A phenylalanine on the second of two neighboring helices is the most distinctive feature of the target site, because its large aromatic side chain gives a binder a broad nonpolar surface to cover. The target is an MPN domain-containing protein from Flavobacteriaceae, and the sequence shown may be only one domain of it. The binder is a 71-residue minibinder. No laboratory measurements stand behind this account: the structures, contacts and binding outcomes are all computational predictions.

Target sequence: MKRIATFRDYLGELTVTYKRTEKFIKKIGSSQDAAEFMRPYFEQCMDHQEEFKVLHLNNSNQVVNIHHVSSGSDVGTVVDVKAVVRNILHINTKSAILIHNHPSGGTKFSQSDIDLTRKIKEACLLFDIVVLDSLIITRETYRSMADEGVI
Starting binder sequence: MTREEAVEKAQRVVRRFIEIGAMDPEEVGRNAVYDPDADPDDYAVELVFLTMLGQGVETTLEEAEEILASI

Here is the predicted structure of the unmutated complex.
């Protein structure tokens, strides 16, 4: 019998399923597009708490999913790379953009931000999935690792 | 892809996750046994299972645990 893991109550079976909407309504063509699309999803935490999210894109750069990964302290110390990859594999995702906020308003990439991005990028490439960028969002602005040549 | 080729890929993926610091080697050894009352976040067994599915090879949890134990 195949083990099935579900998002429902724990029943001791493992099921891998993916359900997709028939409508792809947002296309991402730049770091600015991604930042503006994602900003509303950070409104509740923008000034209070760091959150880390992953934007999933298909082959046409259309949004197919947003994954909230973690909340709390320095995202580089709390983000579980295997959990990020697990969610990407459950979705028909071809590329991803990483996003987190800085409640302080600072936009500098920490070394832990860079190390985390590189780990996720390397892990995703094992499955031919491309991490296109990593963004910091603040209330006032955003910064892109790809635009600045960091990745 | 043959089952043997898919198993080899799953083993390489787990080894690579350990190498890059995305997975703790102790997770591989400690989480090989299914427990229905535990948190279903046995990432090492699940990573093997998802890798096999991505290759189009049907795999049970027990088979994924055996593959993991053979690393």

The phenylalanine is Phe127. Around it lie the target's Val81, Val85, Leu89, Ala123 and Leu126, which are nonpolar, and Lys82, Arg86, His90, Lys119 and Glu122, which are polar or charged. In the starting model, the binder's Val13, Phe17 and Thr51 met Phe127, and Ile20 lay against Glu122 and Ala123. Salt bridges joined binder Arg16 to target Glu122, Glu27 to Lys82, and both Asp41 and Glu46 to Arg86.

## Step 1: Leu53Glu

The mutation Leu53Glu replaced a nonpolar residue on the binder's third helix with an acidic one. Leu53 had touched the target's Val16, away from the two main helices. The Leu53Glu variant was predicted to bind the target better, and it became the current lead.

Glu53 held no lasting contact with the target. The modelled pose shifted, and binder Leu47 now met Phe127, while Phe49 lost its contact with target Leu14. A charged side chain is at ease in water, so the exchange probably cost little at a position with so small a role in the interface.

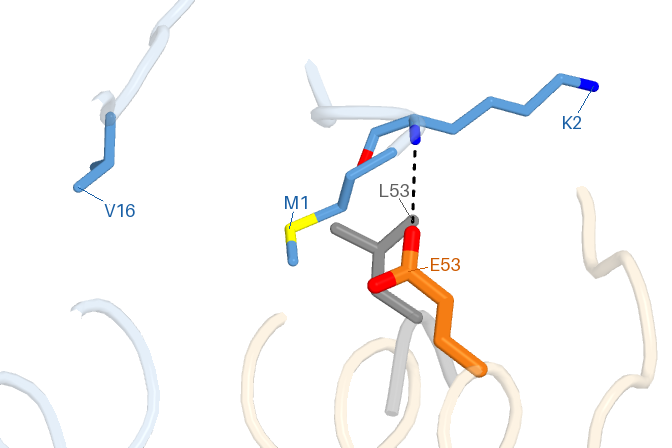
Leu53Glu, with the old side chain in gray, the new one in orange and the target's Met1, Lys2 and Val16 in blue. The close-ups each come from a single predicted structure, whose polar contacts are dashed; a bond that most other predictions lack is treated as absent in the text.

## Step 2: Ile20Thr

Ile20, on the first helix, rested against the target's Glu122 and Ala123. Ile20Thr put a smaller, more polar side chain there. Were the binder to take on Ile20Thr, the predicted result would be a large loss of binding, so the current lead was kept.

The model gave no dependable placement for Thr20, and its contacts could not be read. The likely reason is the loss of nonpolar bulk facing Ala123.

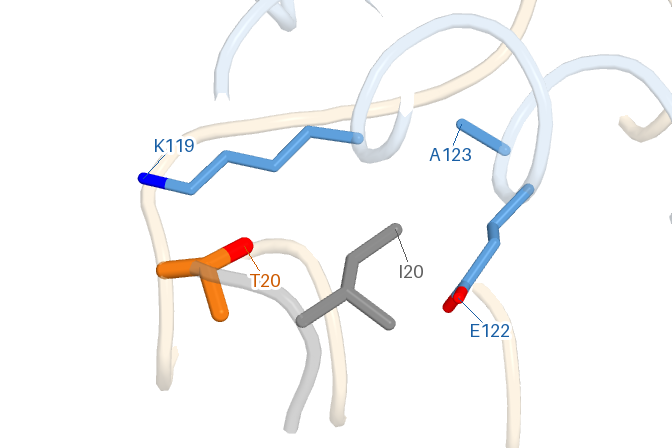
Ile20Thr beside the target's Lys119, Glu122 and Ala123.

## Step 3: Glu27Trp and Asp35Ile

Glu27, on the second helix, formed a salt bridge with the target's Lys82 and also lay against it. Asp35, in a loop, had no lasting target contact. Glu27Trp and Asp35Ile were made together. Next to the current lead, the double variant was predicted to bind the target worse, and neither mutation was kept.

No reliable pose was available for either new residue. Tryptophan carries no charge to pair with Lys82, which may have contributed, but the two effects were not separated.

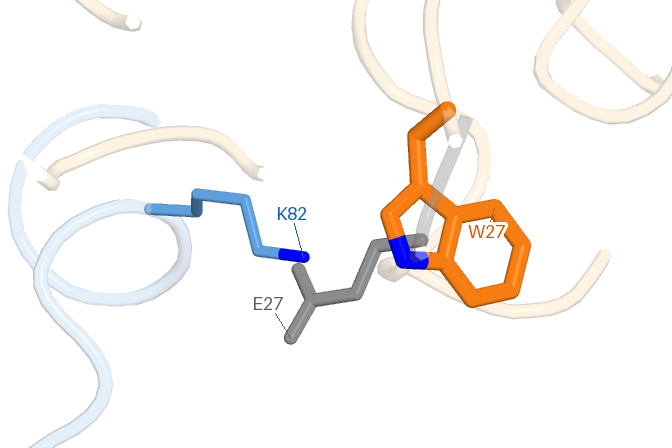
Glu27Trp beside the target's Lys82.

## Step 4: Lys9Leu and Arg16Lys

Both mutations fell on the first helix. Lys9 made only slight contact with the target's Leu126, whereas Arg16 paired with Glu122 and also covered Leu126. The Lys9Leu and Arg16Lys variant showed reduced binding to the target in the prediction, and the current lead stood.

Lys16 kept both the salt bridge and the contact with Leu126, and Leu9 still only grazed Leu126. The pose shifted and Glu27 no longer lay against Lys82. These small differences do not clearly explain the loss.

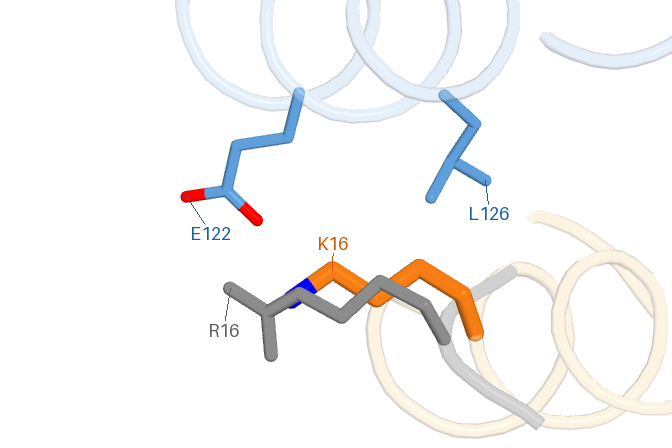
Arg16Lys beside the target's Glu122 and Leu126.

## Step 5: Val13Ile and Gln55Asn

Val13, on the first helix, touched the target's Leu126 and Phe127. Gln55, on the third, had no lasting target contact. Val13Ile enlarged a nonpolar side chain, and Gln55Asn shortened a polar one. The double variant was predicted to bind the target better, and both mutations were carried forward.

Ile13 stayed against Phe127 but no longer met Leu126, and Asn55 remained without contact. In the shifted pose Phe17 gained Leu89, while Ala22 lost Val81 and Glu46 lost contacts with Arg86 and His90. This mixed exchange does not account for the gain, nor does it show which mutation mattered.

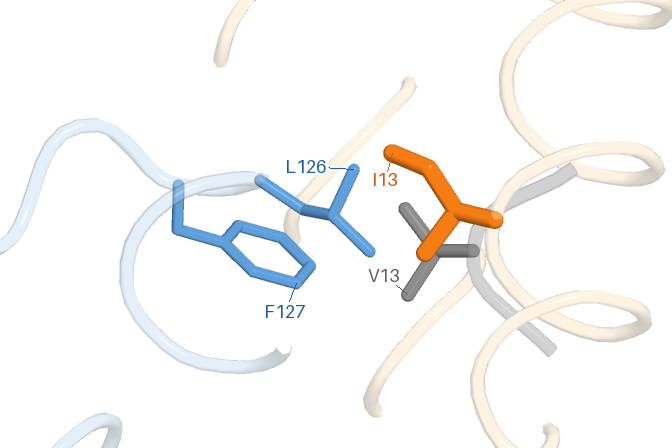
Val13Ile beside the target's Leu126 and Phe127.

## Step 6: Phe49Leu

Phe49, on the third helix, had no lasting contact with the target in the current lead. Phe49Leu exchanged its aromatic ring for a smaller nonpolar side chain. Were the binder to take on Phe49Leu alone, the predicted result would be a large loss of binding, and the mutation was set aside.

The new residue had no trustworthy placement. With no contact at Phe49 to lose, the interface offers no explanation.

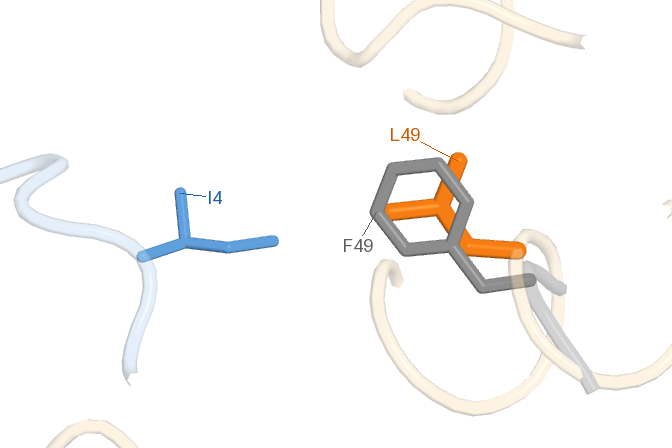
Phe49Leu beside the target's Ile4.

## Step 7: Pro25Ala and Phe49Leu

Phe49Leu was tried again, now with Pro25Ala on the second helix. Neither original residue held a lasting target contact. Next to the current lead, this variant was predicted to bind the target much worse, and the lead did not change.

Neither replacement could be placed with confidence. The result resembled that of Phe49Leu alone, and the contacts again give no cause.

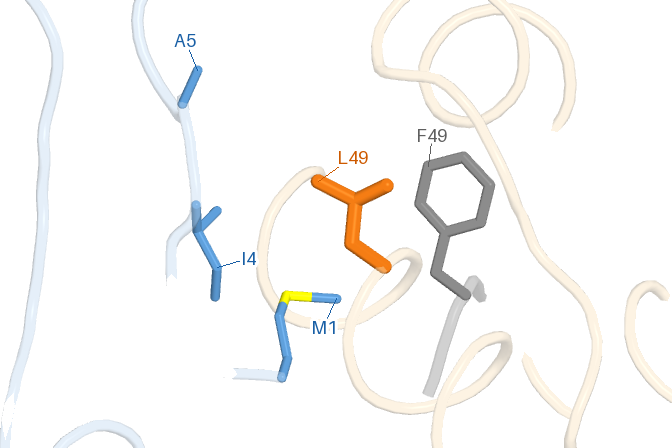
Phe49Leu, modelled together with Pro25Ala, beside the target's Met1, Ile4 and Ala5.

## Step 8: Tyr43Gln

Tyr43, on the third helix, lay across the target's Lys82 and Arg86. Tyr43Gln kept a polar side chain but removed the aromatic ring. The Tyr43Gln variant showed greatly reduced binding to the target in the prediction, and Tyr43 was retained.

No dependable pose showed where Gln43 would sit. Glutamine lacks the broad aromatic face that tyrosine can lay against long basic side chains, which probably underlies the loss.

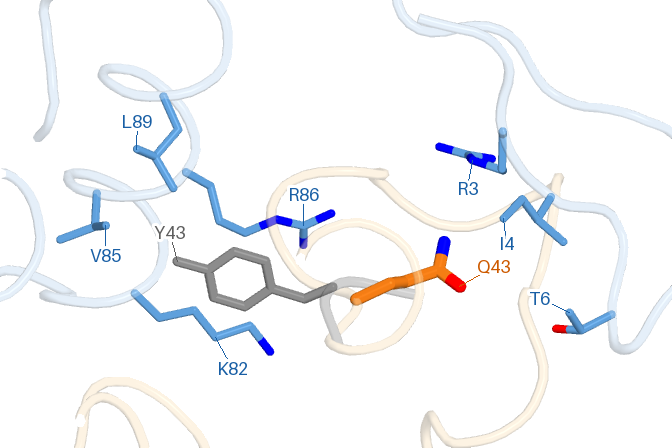
Tyr43Gln beside the target's Arg3, Ile4, Thr6, Lys82, Val85, Arg86 and Leu89.

## Step 9: Arg15Glu, Asp41Glu and Leu61Ile

Three mutations were combined. Arg15, on the first helix, had no lasting target contact; Asp41, in a loop, formed a salt bridge with the target's Arg86; and Leu61, on the fourth helix, touched target Ile4. The triple variant was predicted to bind the target much worse, and none of its mutations was adopted.

The new contacts were too uncertain to interpret. Asp41Glu preserved the negative charge and Leu61Ile the nonpolar character, so neither change points to an obvious cause, and the loss cannot be assigned to any one of the three.

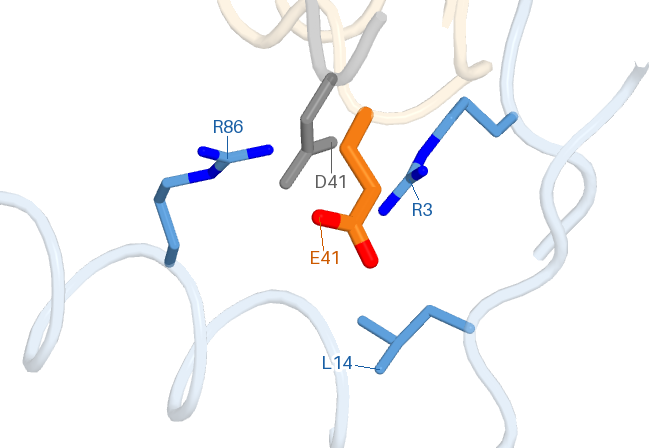
Asp41Glu beside the target's Arg3, Leu14 and Arg86.

## Step 10: Ile13Val and Tyr43Asn

Ile13Val restored the starting residue at a position facing the target's Phe127. Tyr43Asn removed the ring lying against Lys82 and Arg86. Were the binder to take on both, the predicted result would be a large loss of binding, so the lead kept Ile13 and Tyr43.

The model did not settle on a reliable arrangement. Loss of the aromatic surface at position 43 is again a plausible contributor, though the pair does not isolate it from Ile13Val.

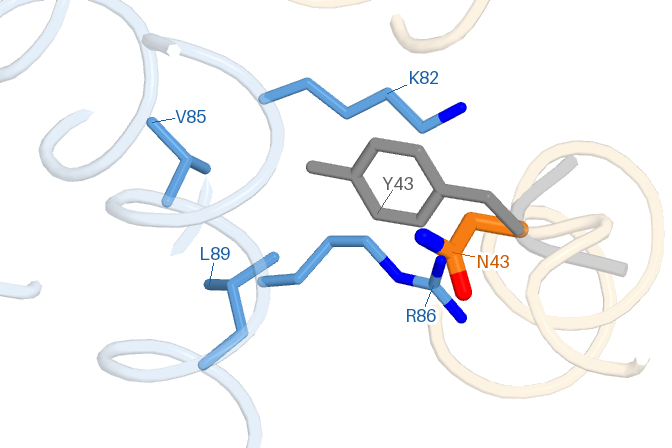
Tyr43Asn beside the target's Lys82, Val85, Arg86 and Leu89.

## Step 11: Phe49Leu, Met52Phe and Glu65Arg

Phe49Leu returned with two new partners: Met52Phe on the third helix and Glu65Arg on the fourth. None of the three original residues had a lasting target contact. Next to the current lead, the triple variant was predicted to bind the target better, and all three mutations were carried forward.

The replacements also stayed clear of the target. The pose shifted, Glu46 regained a hydrogen bond to His90, and Glu27 no longer lay against Lys82. Since Phe49Leu alone had fared badly, its companions evidently changed the outcome, but the contacts do not show how.

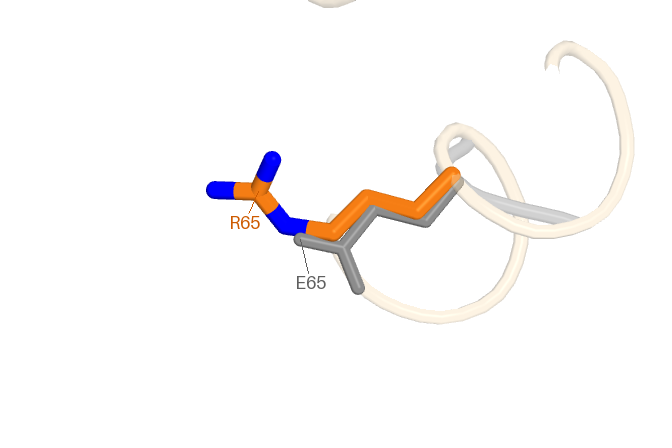
Glu65Arg, with no target residue close enough to be drawn.

## Step 12: Arg16Leu and Asp42Glu

Arg16 still paired with the target's Glu122 and covered Leu126. Asp42, in a loop, made only marginal contact with Lys82 and Arg86. Arg16Leu removed a positive charge, while Asp42Glu kept a negative one. The double variant showed greatly reduced binding to the target in the prediction, and it was not adopted.

Neither new side chain had a dependable position. Leucine cannot form a salt bridge with Glu122, a likely contributor to the loss, although Asp42Glu was not tested separately.

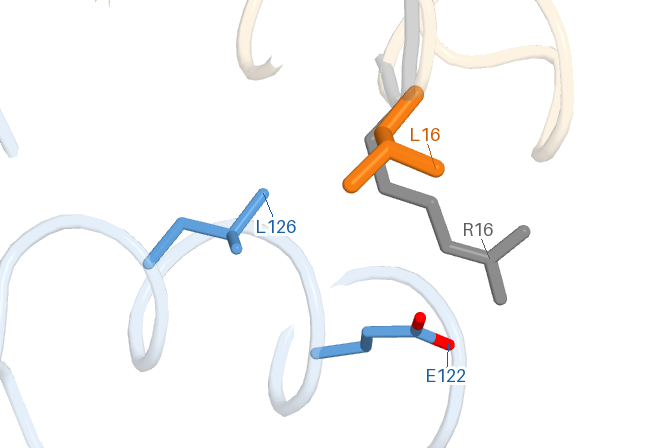
Arg16Leu beside the target's Glu122 and Leu126.

## Step 13: Gly29Pro and Asp39Asn

Gly29 lay on the second helix and Asp39 in a loop, both without lasting target contact. Gly29Pro introduced a more rigid residue, and Asp39Asn removed a negative charge. The double variant was predicted to bind the target better, and both mutations joined the current lead.

Pro29 and Asn39 made no lasting contact either, and the rest of the interface was essentially unchanged. The contacts therefore leave the improvement unexplained.

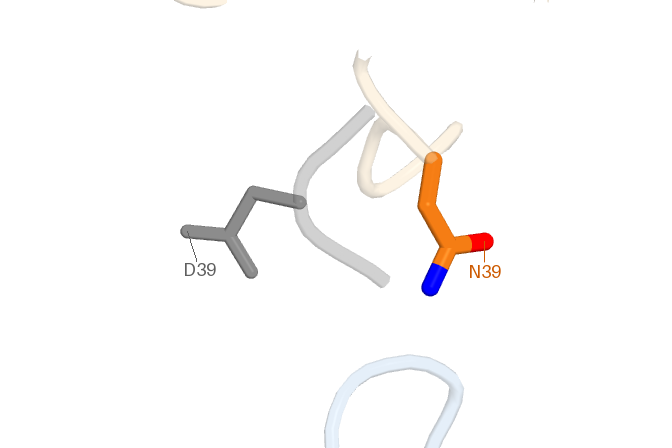
Asp39Asn, with no target residue close enough to be drawn.

## Step 14: Thr51Leu

Thr51, on the third helix, only brushed the target's Phe127. Thr51Leu offered that ring a larger, nonpolar side chain. Were the binder to take on Thr51Leu, the predicted result would be a large loss of binding, and Thr51 was retained.

Leu51 did gain a firmer contact with Phe127, and Glu46 lay against Arg86, but neighboring Leu50 lost its own contact with Phe127. The bulkier residue may have displaced Leu50, though this exchange alone hardly explains so large a loss.

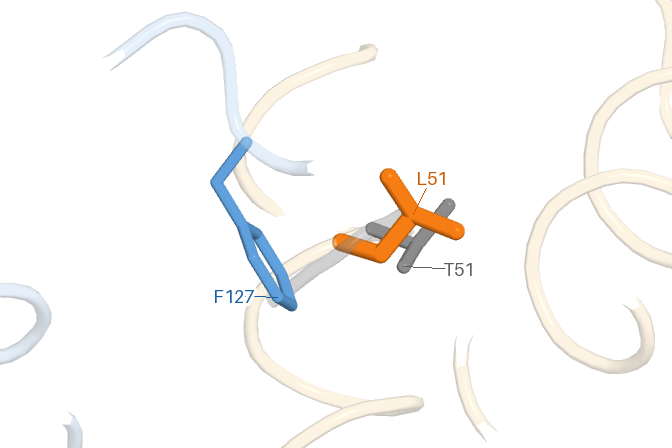
Thr51Leu beside the target's Phe127.

## Step 15: Leu47Glu

Leu47, on the third helix, covered part of the target's Phe127. Leu47Glu placed a negative charge there. Next to the current lead, the Leu47Glu variant was predicted to bind the target much worse, and it was rejected.

Glu47 could not be placed reliably. A charged side chain is poorly suited to a nonpolar aromatic surface, which is the probable reason.

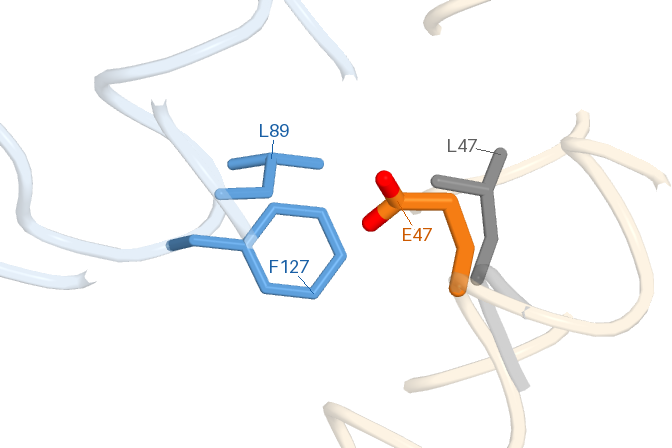
Leu47Glu beside the target's Leu89 and Phe127.

## Step 16: Arg16Glu, Ile20Val and Tyr43Leu

Three interface residues changed together. Arg16 paired with the target's Glu122 and covered Leu126, Ile20 met Glu122 and Ala123, and Tyr43 lay against Lys82 and Arg86. The Arg16Glu, Ile20Val and Tyr43Leu variant showed greatly reduced binding to the target in the prediction, and the current lead remained in place.

Glu16 kept Leu126 but lost the salt bridge, Val20 lost Ala123, and Leu43 lost Arg86. Placing Glu16 near the like-charged Glu122 was probably unfavorable, but the shares of the three mutations remain unknown.

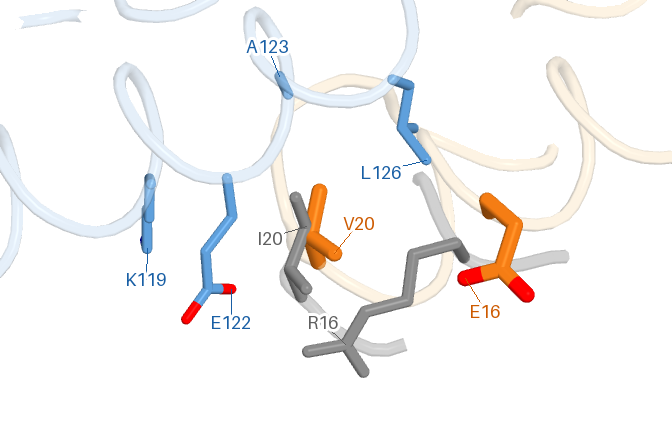
Arg16Glu and Ile20Val beside the target's Lys119, Glu122, Ala123 and Leu126.

## The resulting design

The best design was the lead established at step 13. It carried Val13Ile, Gly29Pro, Asp39Asn, Phe49Leu, Met52Phe, Leu53Glu, Gln55Asn and Glu65Arg, and was predicted to bind far better than the starting binder.

Final binder sequence: MTREEAVEKAQRIVRRFIEIGAMDPEEVPRNAVYDPDANPDDYAVELVLLTFEGNGVETTLEEAREILASI

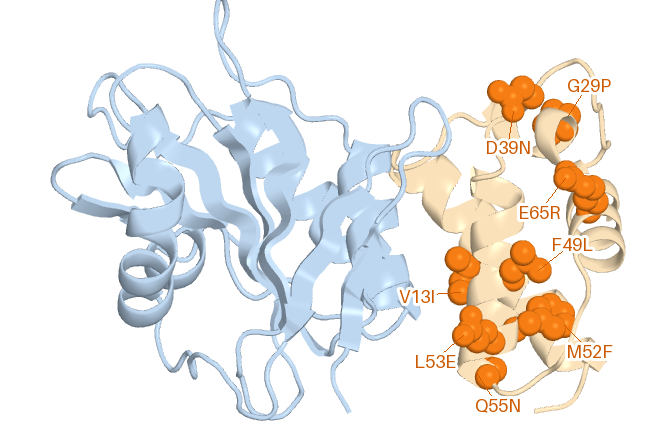
The whole complex, with the target in pale blue, the binder in pale orange and the side chains that differ from the start as orange spheres.

## What this target wants from a binder

The predictions favored a nonpolar center surrounded by matched charges. Binder Ile13, Phe17, Leu47 and Leu50 met the target's Phe127, and a charge at position 47 was strongly disfavored. Position 51 favored the small threonine over leucine, so added nonpolar bulk was not automatically useful. Position 20 favored isoleucine over threonine; valine there was tested only alongside other changes.

Position 16 favored arginine, facing Glu122 and Leu126. Lysine, leucine and glutamate all accompanied losses, but always with other mutations. Position 43 favored tyrosine against Lys82 and Arg86: glutamine failed alone, and asparagine and leucine failed in combinations. Acidic Glu27, Asp41 and Glu46 suited the basic side of the site, although Glu46 was never varied and the other two were not tested singly.

Away from the main contacts, Leu53Glu was favorable by itself. The other accepted changes came in groups, so their separate values are unknown, and Phe49Leu was favorable only with Met52Phe and Glu65Arg. For this site, the predictions favor keeping the nonpolar center and its charge pairs, avoiding charge against Phe127, and testing distant mutations in context.